Q: A tryptophan flanked by arginines marks this site on the deaminase domain of Escherichia coli O6:H1 tRNA-specific adenosine deaminase.

The target sequence is: FSHEYWMRHAMTLAKRAWDEREVPVGAVLVHNNRVIGEGWNRPIGRHDPTAHAEIMALRQGGLVMQNYRLIDATLYVTLEPCVMCAGAMIHSRIGRVVFGARDAKTGAAGSL

The starting antibody Fv is: VH: QVQLVQSGAEVKKPGASVKVSCKAFGYTFTGYNIHWVRQAPGQGLEWVGWIEPNDGETNYAQKFQGRVTMTRDTSISTAYMELSRLRSDDTAVYYCARAIGPHTPDDIWGQGTMVTVSS VL: DIQMTQSPSSVSASVGDRVTIACRASESIYELLNWYQQRPGKAPQLLIYAASNLDSGVPSRFSGSGSGTDFTLTINSLQPEDFATYYCQQERKEHLTFGGGTKLEIK

The two are predicted to dock like this:
Amino acid sequence: FSHEYWMRHAMTLAKRAWDEREVPVGAVLVHNNRVIGEGWNRPIGRHDPTAHAEIMALRQGGLVMQNYRLIDATLYVTLEPCVMCAGAMIHSRIGRVVFGARDAKTGAAGSL
Amino acid sequence: QVQLVQSGAEVKKPGASVKVSCKAFGYTFTGYNIHWVRQAPGQGLEWVGWIEPNDGETNYAQKFQGRVTMTRDTSISTAYMELSRLRSDDTAVYYCARAIGPHTPDDIWGQGTMVTVSS
Amino acid sequence: DIQMTQSPSSVSASVGDRVTIACRASESIYELLNWYQQRPGKAPQLLIYAASNLDSGVPSRFSGSGSGTDFTLTINSLQPEDFATYYCQQERKEHLTFGGGTKLEIK
Repeated sequence: FSHEYWMRHAMTLAKRAWDEREVPVGAVLVHNNRVIGEGWNRPIGRHDPTAHAEIMALRQGGLVMQNYRLIDATLYVTLEPCVMCAGAMIHSRIGRVVFGARDAKTGAAGSL
Repeated sequence: QVQLVQSGAEVKKPGASVKVSCKAFGYTFTGYNIHWVRQAPGQGLEWVGWIEPNDGETNYAQKFQGRVTMTRDTSISTAYMELSRLRSDDTAVYYCARAIGPHTPDDIWGQGTMVTVSS
Repeated sequence: DIQMTQSPSSVSASVGDRVTIACRASESIYELLNWYQQRPGKAPQLLIYAASNLDSGVPSRFSGSGSGTDFTLTINSLQPEDFATYYCQQERKEHLTFGGGTKLEIK
């Protein structure tokens, strides 16, 4: 598996967000070459300002792993995470984050 | 030890409804989607839809839209599929299966529930 | 919806033979393809995920290959327990679709 393979998976989830009239961001959380979490951006539809693709994927990963620490997992996301999502990644202790584009206004992954 | 156990066989008349249950064991029920797949006698597999048990979100194949309802009870780790206005061509074995999400494989399958629709 | 076409629809083979089953998608699904084995009277079981990765406990005589639209399941040195129907499934699009199945009969 390559980073391109997993990023392509995340892009499929971004399309779900687009089809739901959300900002098109998708995320996939990977551990041992298996998906343990899928997320797509849904704050409008969920009426939840925290329902970002990254947060949804991390929450599912925690349920699957039965652990709030997601050591050795890699999060793939189609857009540079904002400060909220970067903070969640730190708390989750994920081993790596890979993102498709930087967002100069809201992106924070490079500064954390 | 991880398994899905389904309710028993059902015989129904056309126009009736059926509700099939799927109880999860040995894993965190709310961490995985439940997919429903059916198989008519002698035929292939056909996806019916999925439910996300944590929030109750569903997605149904267009063929079943308006006739199928998927629900869950997280307190007993059980998913349900109800199919209404049954027709003879709804006769099939109905399986539940778990997957992380809509773009991941179905790694654990229930034993299947035979639903027979006959006049 | 993405249409999945399997061939052949059935095959008869002897123990020890090599069998190849094809699956073709109507549009690119990248590597988002699974193979399931269904023995008579049993539920399907996951065999291969992401086109080429064996699920846990699957014998090494099974292998998968392909990407894009054309995929292959190969069984080397066929065993009596491999008598089953095999299905491919795409996961690229939400309305999931299966191939029509390939019934493998052991001579």

How are its variants judged?

A: All structures and binding effects come from computation, not measurement. Each step is compared with the working design, the best so far. Binder residues carry HC for heavy chain or LC for light chain, and unprefixed residues are the target's. Numbering is sequential along each chain.

Q: HC I100, in CDR-H3, lies against V35, I36, G37 and V64, with a backbone hydrogen bond to Q60. LC E94 forms a salt bridge with R16. Does HC I100N with LC E94R compromise binding?

A: Yes, predicted binding weakens, so the start remains the working design. No reliable pose emerges. Asparagine may be too polar for that hydrophobic patch, and arginine may repel R16, but the two effects can't be separated.

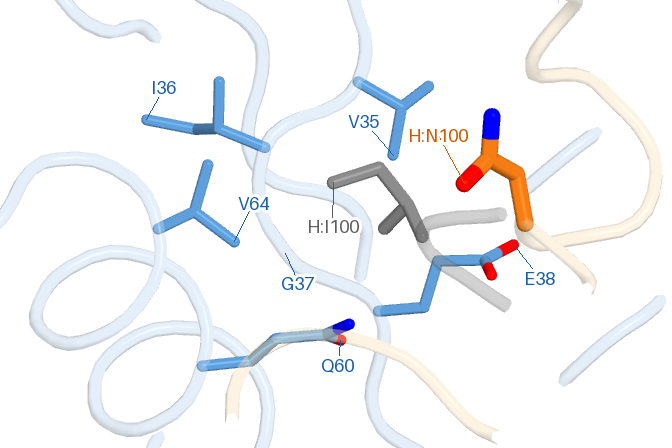
HC I100N beside target V35, I36, Q60 and V64, with the old side chain gray, the new one orange and target residues blue. These views use one predicted model apiece and draw its polar contacts as dashes; the text follows the consensus of the predictions, so the two can differ.

Q: LC E31, in CDR-L1, touches Y5 and pairs with the charge of R8. Is my colleague right that LC E31R binds more poorly?

A: No, predicted binding is comparable, and the working design stays. Arginine keeps the Y5 contact but loses the salt bridge. In possible compensation, LC Y30 reaches Y5 and LC Y49 hydrogen-bonds to R34.

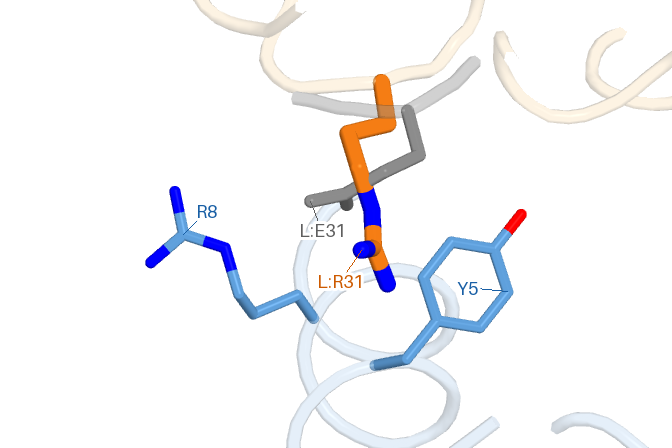
LC E31R with target Y5 and R8.

Q: Next door, LC L32 only grazes Y5 and H9. Is LC L32F harmful or helpful?

A: Helpful, in the prediction, and it joins the working design. Phenylalanine rests against H9 and T12, while HC H103 gains a hydrogen bond to R16. The larger ring probably fills space along the target helix that leucine leaves open.

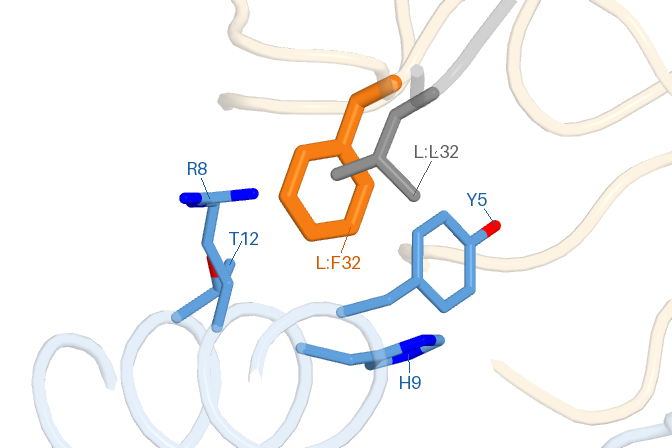
LC L32F with target Y5, R8, H9 and T12.

Q: HC H103, in CDR-H3, contacts H9 and T12 besides bonding to R16. Any benefit from HC H103R?

A: None. It's a large predicted liability and is dropped. The complex has no dependable pose, but a long, positive side chain plausibly fits poorly where a compact ring sits beside R16.

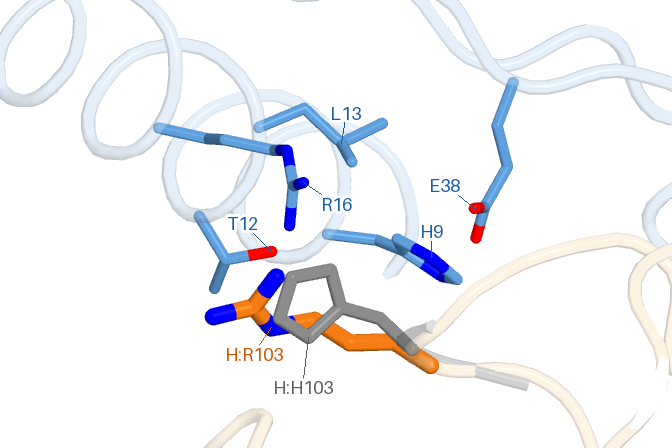
HC H103R with target H9, T12, L13 and R16.

Q: Back at HC I100, with its hydrophobic contacts and backbone bond to Q60, does HC I100P compromise binding?

A: Yes, severely in the model, so isoleucine stays. The variant can't be placed with confidence. Proline restricts the backbone and has less reach, so it likely disturbs both the loop and its packing against the target strand.

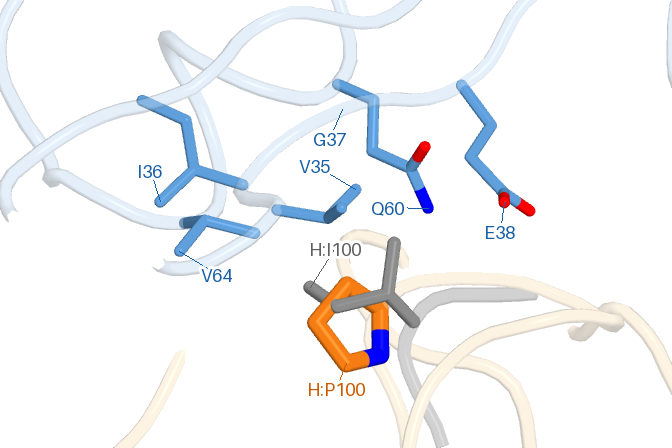
HC I100P with target V35, I36, G37, Q60 and V64.

Q: HC Y32, in CDR-H1, leans on V64, and LC E31 meets Y5 and R8. My colleague expects HC Y32P with LC E31Y to bind more poorly. Is that so?

A: Yes, predicted binding is far poorer, and neither is kept. There is no trustworthy pose to inspect. Proline could cost the V64 contact and distort its loop, but this step alone can't assign blame.

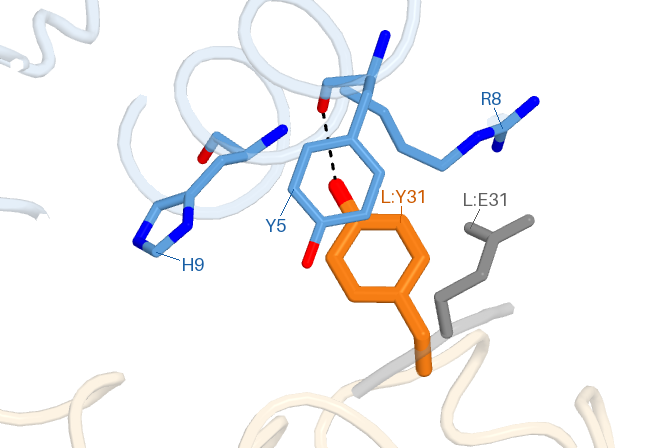
LC E31Y with target Y5, R8 and H9.

Q: HC P102, in CDR-H3, sits against R16 and the tryptophan, W40. Does HC P102L help or harm?

A: It harms predicted binding, so proline stays. Leucine touches both residues, and it and HC H103 gain backbone hydrogen bonds to E38. However, HC I100 loses G37 and V64, and HC H103 loses its bond to R16. Proline probably holds the loop in a shape that serves its neighbours.

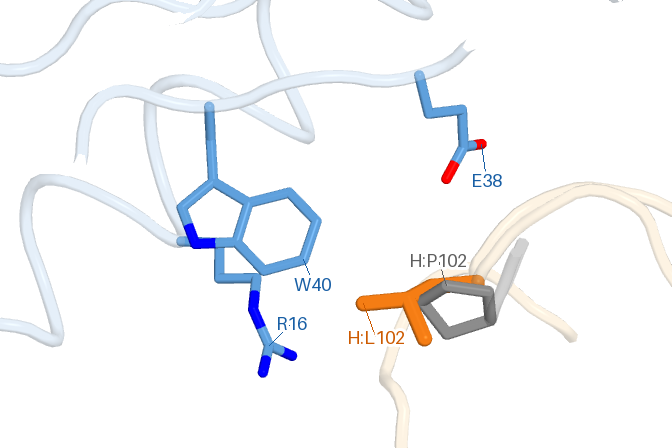
HC P102L with target R16, E38 and W40.

Q: HC N59, in CDR-H2, just brushes R16. Anything to gain from HC N59Q?

A: No predicted benefit or harm, so it isn't carried forward. Glutamine also only skims R16, and HC H103 loses contact with H9. Exchanging similar amides at the rim seems to matter little.

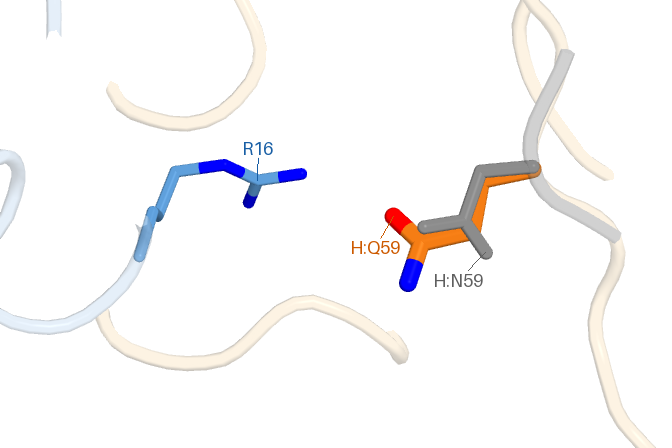
HC N59Q with target R16.

Q: Does LC E31Y alone compromise binding, given the glutamate's contacts with Y5 and R8?

A: Yes, modelled binding falls, and glutamate stays. Tyrosine lies against Y5 and R8 and hydrogen-bonds to the backbone of Y5 and H9. The salt bridge goes, as does packing of HC T28 on Q66 and HC H103 on H9. Since arginine loses that bridge without penalty, the ring may instead be shifting the binder. The larger fall when paired with HC Y32P suggests that proline adds its own damage.

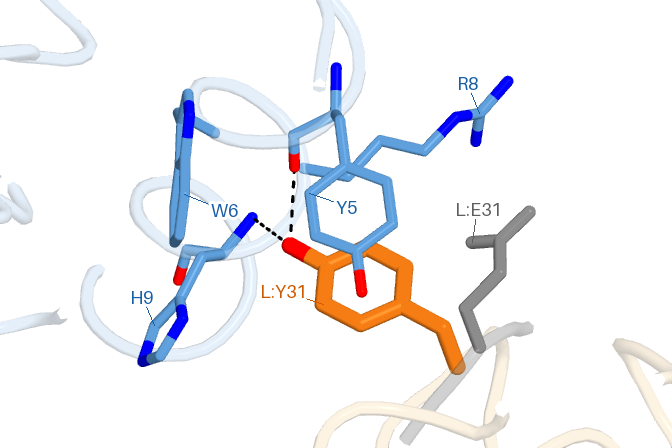
LC E31Y with target Y5, W6, R8 and H9.

Q: HC G101, in CDR-H3, scarcely reaches E38, while LC E31 still meets Y5 and R8. Does HC G101F with LC E31R bind more poorly, as my colleague suspects?

A: Yes, much more poorly by prediction, and both are dropped. No convincing pose appears. LC E31R alone is neutral on the starting design, which points toward HC G101F. The loop may need glycine's small size or flexibility.

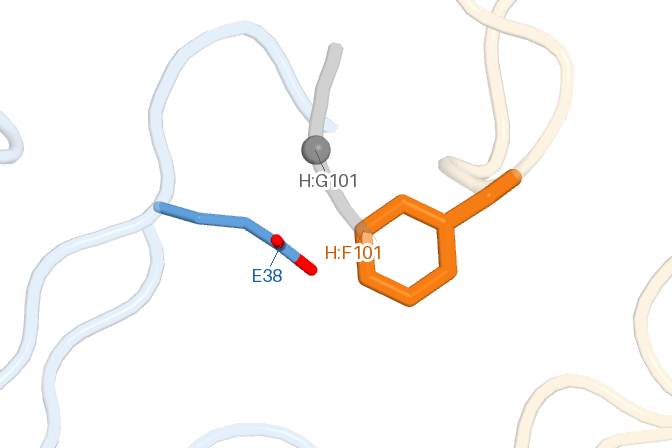
HC G101F laid onto the earlier design's pose, with target E38.

Q: Is HC P102R, replacing the proline against R16 and W40, harmful or helpful?

A: Very harmful in the model, so the working design is unchanged. The pose is too uncertain to read. Like leucine, arginine gives up proline's rigidity, and its positive charge near R16 and R42 may explain the greater loss.

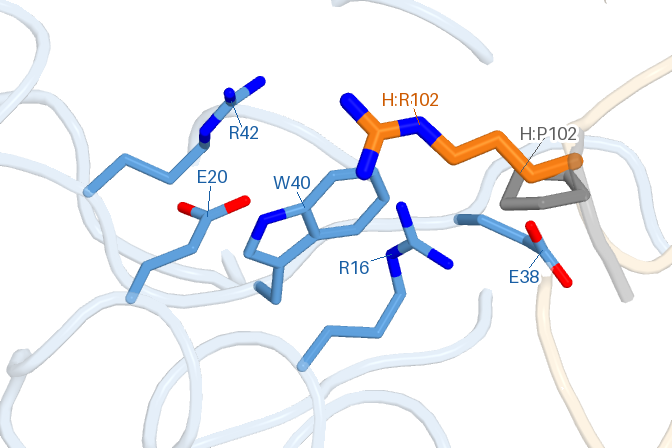
HC P102R laid onto the earlier design's pose, with target R16, E38, W40 and R42.

Q: HC T104 touches V35 and E38, beside the patch that HC I100 covers. Any benefit from HC I100P with HC T104S?

A: None. Predicted binding drops sharply, no reliable pose remains, and the pair is discarded. HC I100P causes a large loss by itself, so the effect of removing threonine's methyl group remains unknown.

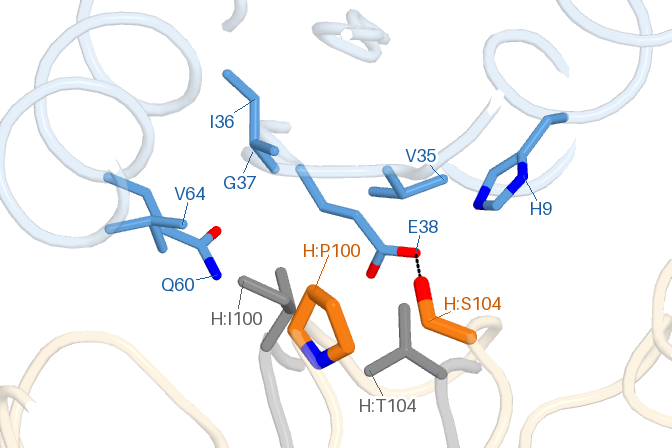
HC I100P and HC T104S with target V35, I36, E38, Q60 and V64.

Q: Neither HC E52 in CDR-H2 nor HC D106 in CDR-H3 touches the target consistently. Does HC E52M with HC D106L compromise binding?

A: No, it's a predicted improvement, and both enter the working design. Methionine settles against W40, while leucine makes no lasting contact. HC T28 loses its packing on Q66, and HC H103 its bond to R16. A flexible, nonpolar methionine plausibly suits the tryptophan ring, but neither mutation is tested alone, so the credit can't be assigned.

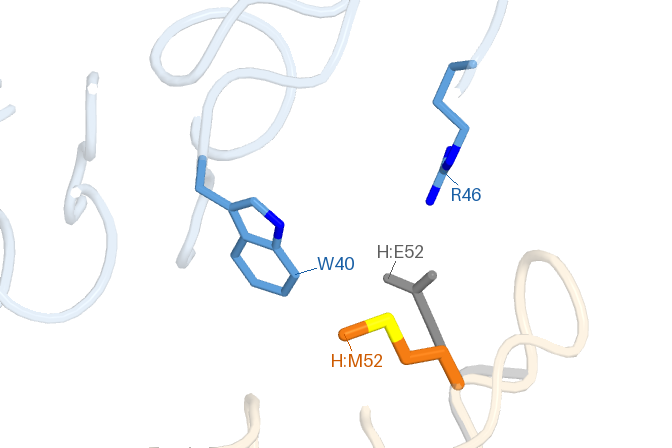
HC E52M with target W40 and R46.

Q: LC H95, in CDR-L3, has no persistent target contact either. My colleague thinks LC H95P weakens binding. Do you agree?

A: No, it is predicted to bind more strongly and is kept. Proline also stays off the target, but HC T28 regains its packing on Q66 and HC H103 its bond to R16. Direct contacts don't explain the gain, though a stiffer loop might.

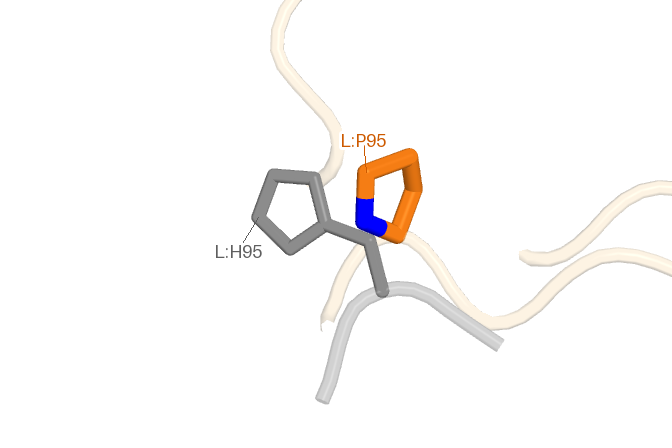
LC H95P, with no target residue close enough to be drawn.

Q: HC G31, in CDR-H1, makes a backbone hydrogen bond to Q60. Is HC G31Y helpful or harmful?

A: Strongly harmful, as computed, so glycine stays. Tyrosine keeps that bond and adds contacts with L63 and V64, while LC F32 reaches R8. But HC T28 loses its packing on L63 and its hydrogen bonds to Q66 and the L63 backbone. The ring probably crowds the loop away from its former position.

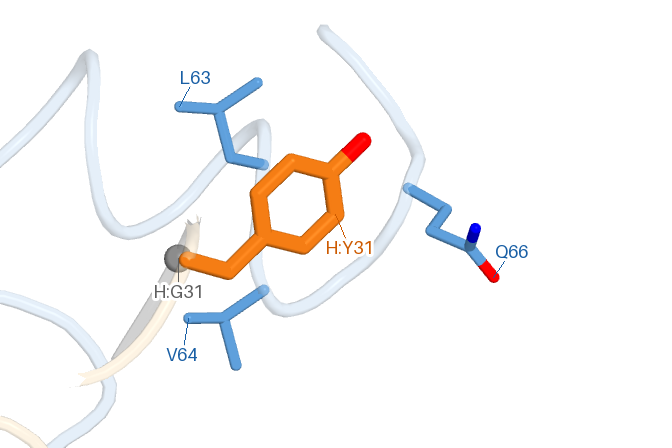
HC G31Y with target L63, V64 and Q66.

Q: LC Y49, in the framework, lies against R34. Any benefit from LC Y49F?

A: Neither benefit nor harm is predicted, and tyrosine stays. Phenylalanine keeps the R34 contact, though HC T28 loses its bond to the L63 backbone. The ring appears sufficient without its hydroxyl.

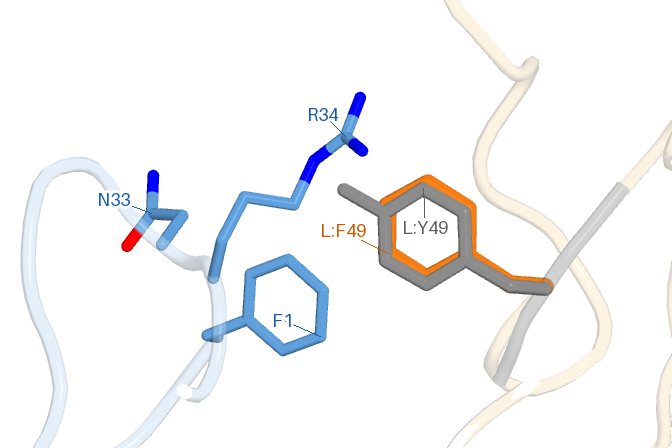
LC Y49F with target F1, N33 and R34.

Q: Which design ranks highest overall?

A: The one carrying HC E52M, HC D106L, LC L32F and LC H95P. Its predicted binding is far better than the start's, and its interface is modelled with confidence.

Its sequence is: VH: QVQLVQSGAEVKKPGASVKVSCKAFGYTFTGYNIHWVRQAPGQGLEWVGWIMPNDGETNYAQKFQGRVTMTRDTSISTAYMELSRLRSDDTAVYYCARAIGPHTPLDIWGQGTMVTVSS VL: DIQMTQSPSSVSASVGDRVTIACRASESIYEFLNWYQQRPGKAPQLLIYAASNLDSGVPSRFSGSGSGTDFTLTINSLQPEDFATYYCQQERKEPLTFGGGTKLEIK

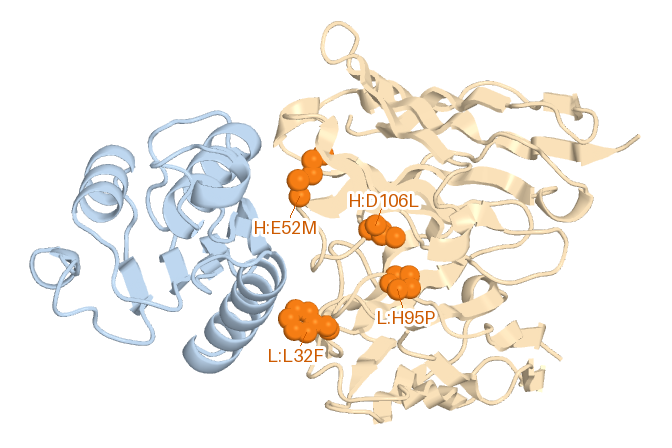
The whole final complex, with the target pale blue, the binder pale orange and side chains that differ from the start as orange spheres.

Q: What does this target want from a binder?

A: The predictions favor a precisely shaped CDR-H3: hydrophobic HC I100 on V35, I36, G37 and V64, probably a small HC G101, rigid HC P102 against R16 and W40, and compact HC H103 along H9, T12 and L13. Around it, they favor aromatic LC F32 on the same helix, proline at LC 95, and nonpolar HC M52 on W40 together with HC L106. HC T28 and a small HC G31 hold the edge from Q60 to Q66.

Acidic HC D55, HC E57, LC E31, LC D55 and LC E94 pair with the target's arginines, although the bridge to R8 appears dispensable. The predictions disfavor positive charge near R16, proline at HC 100, and bulky rings at HC 31, LC 31 and probably HC 101. Added contacts at one position can come with a worse prediction when other residues lose theirs.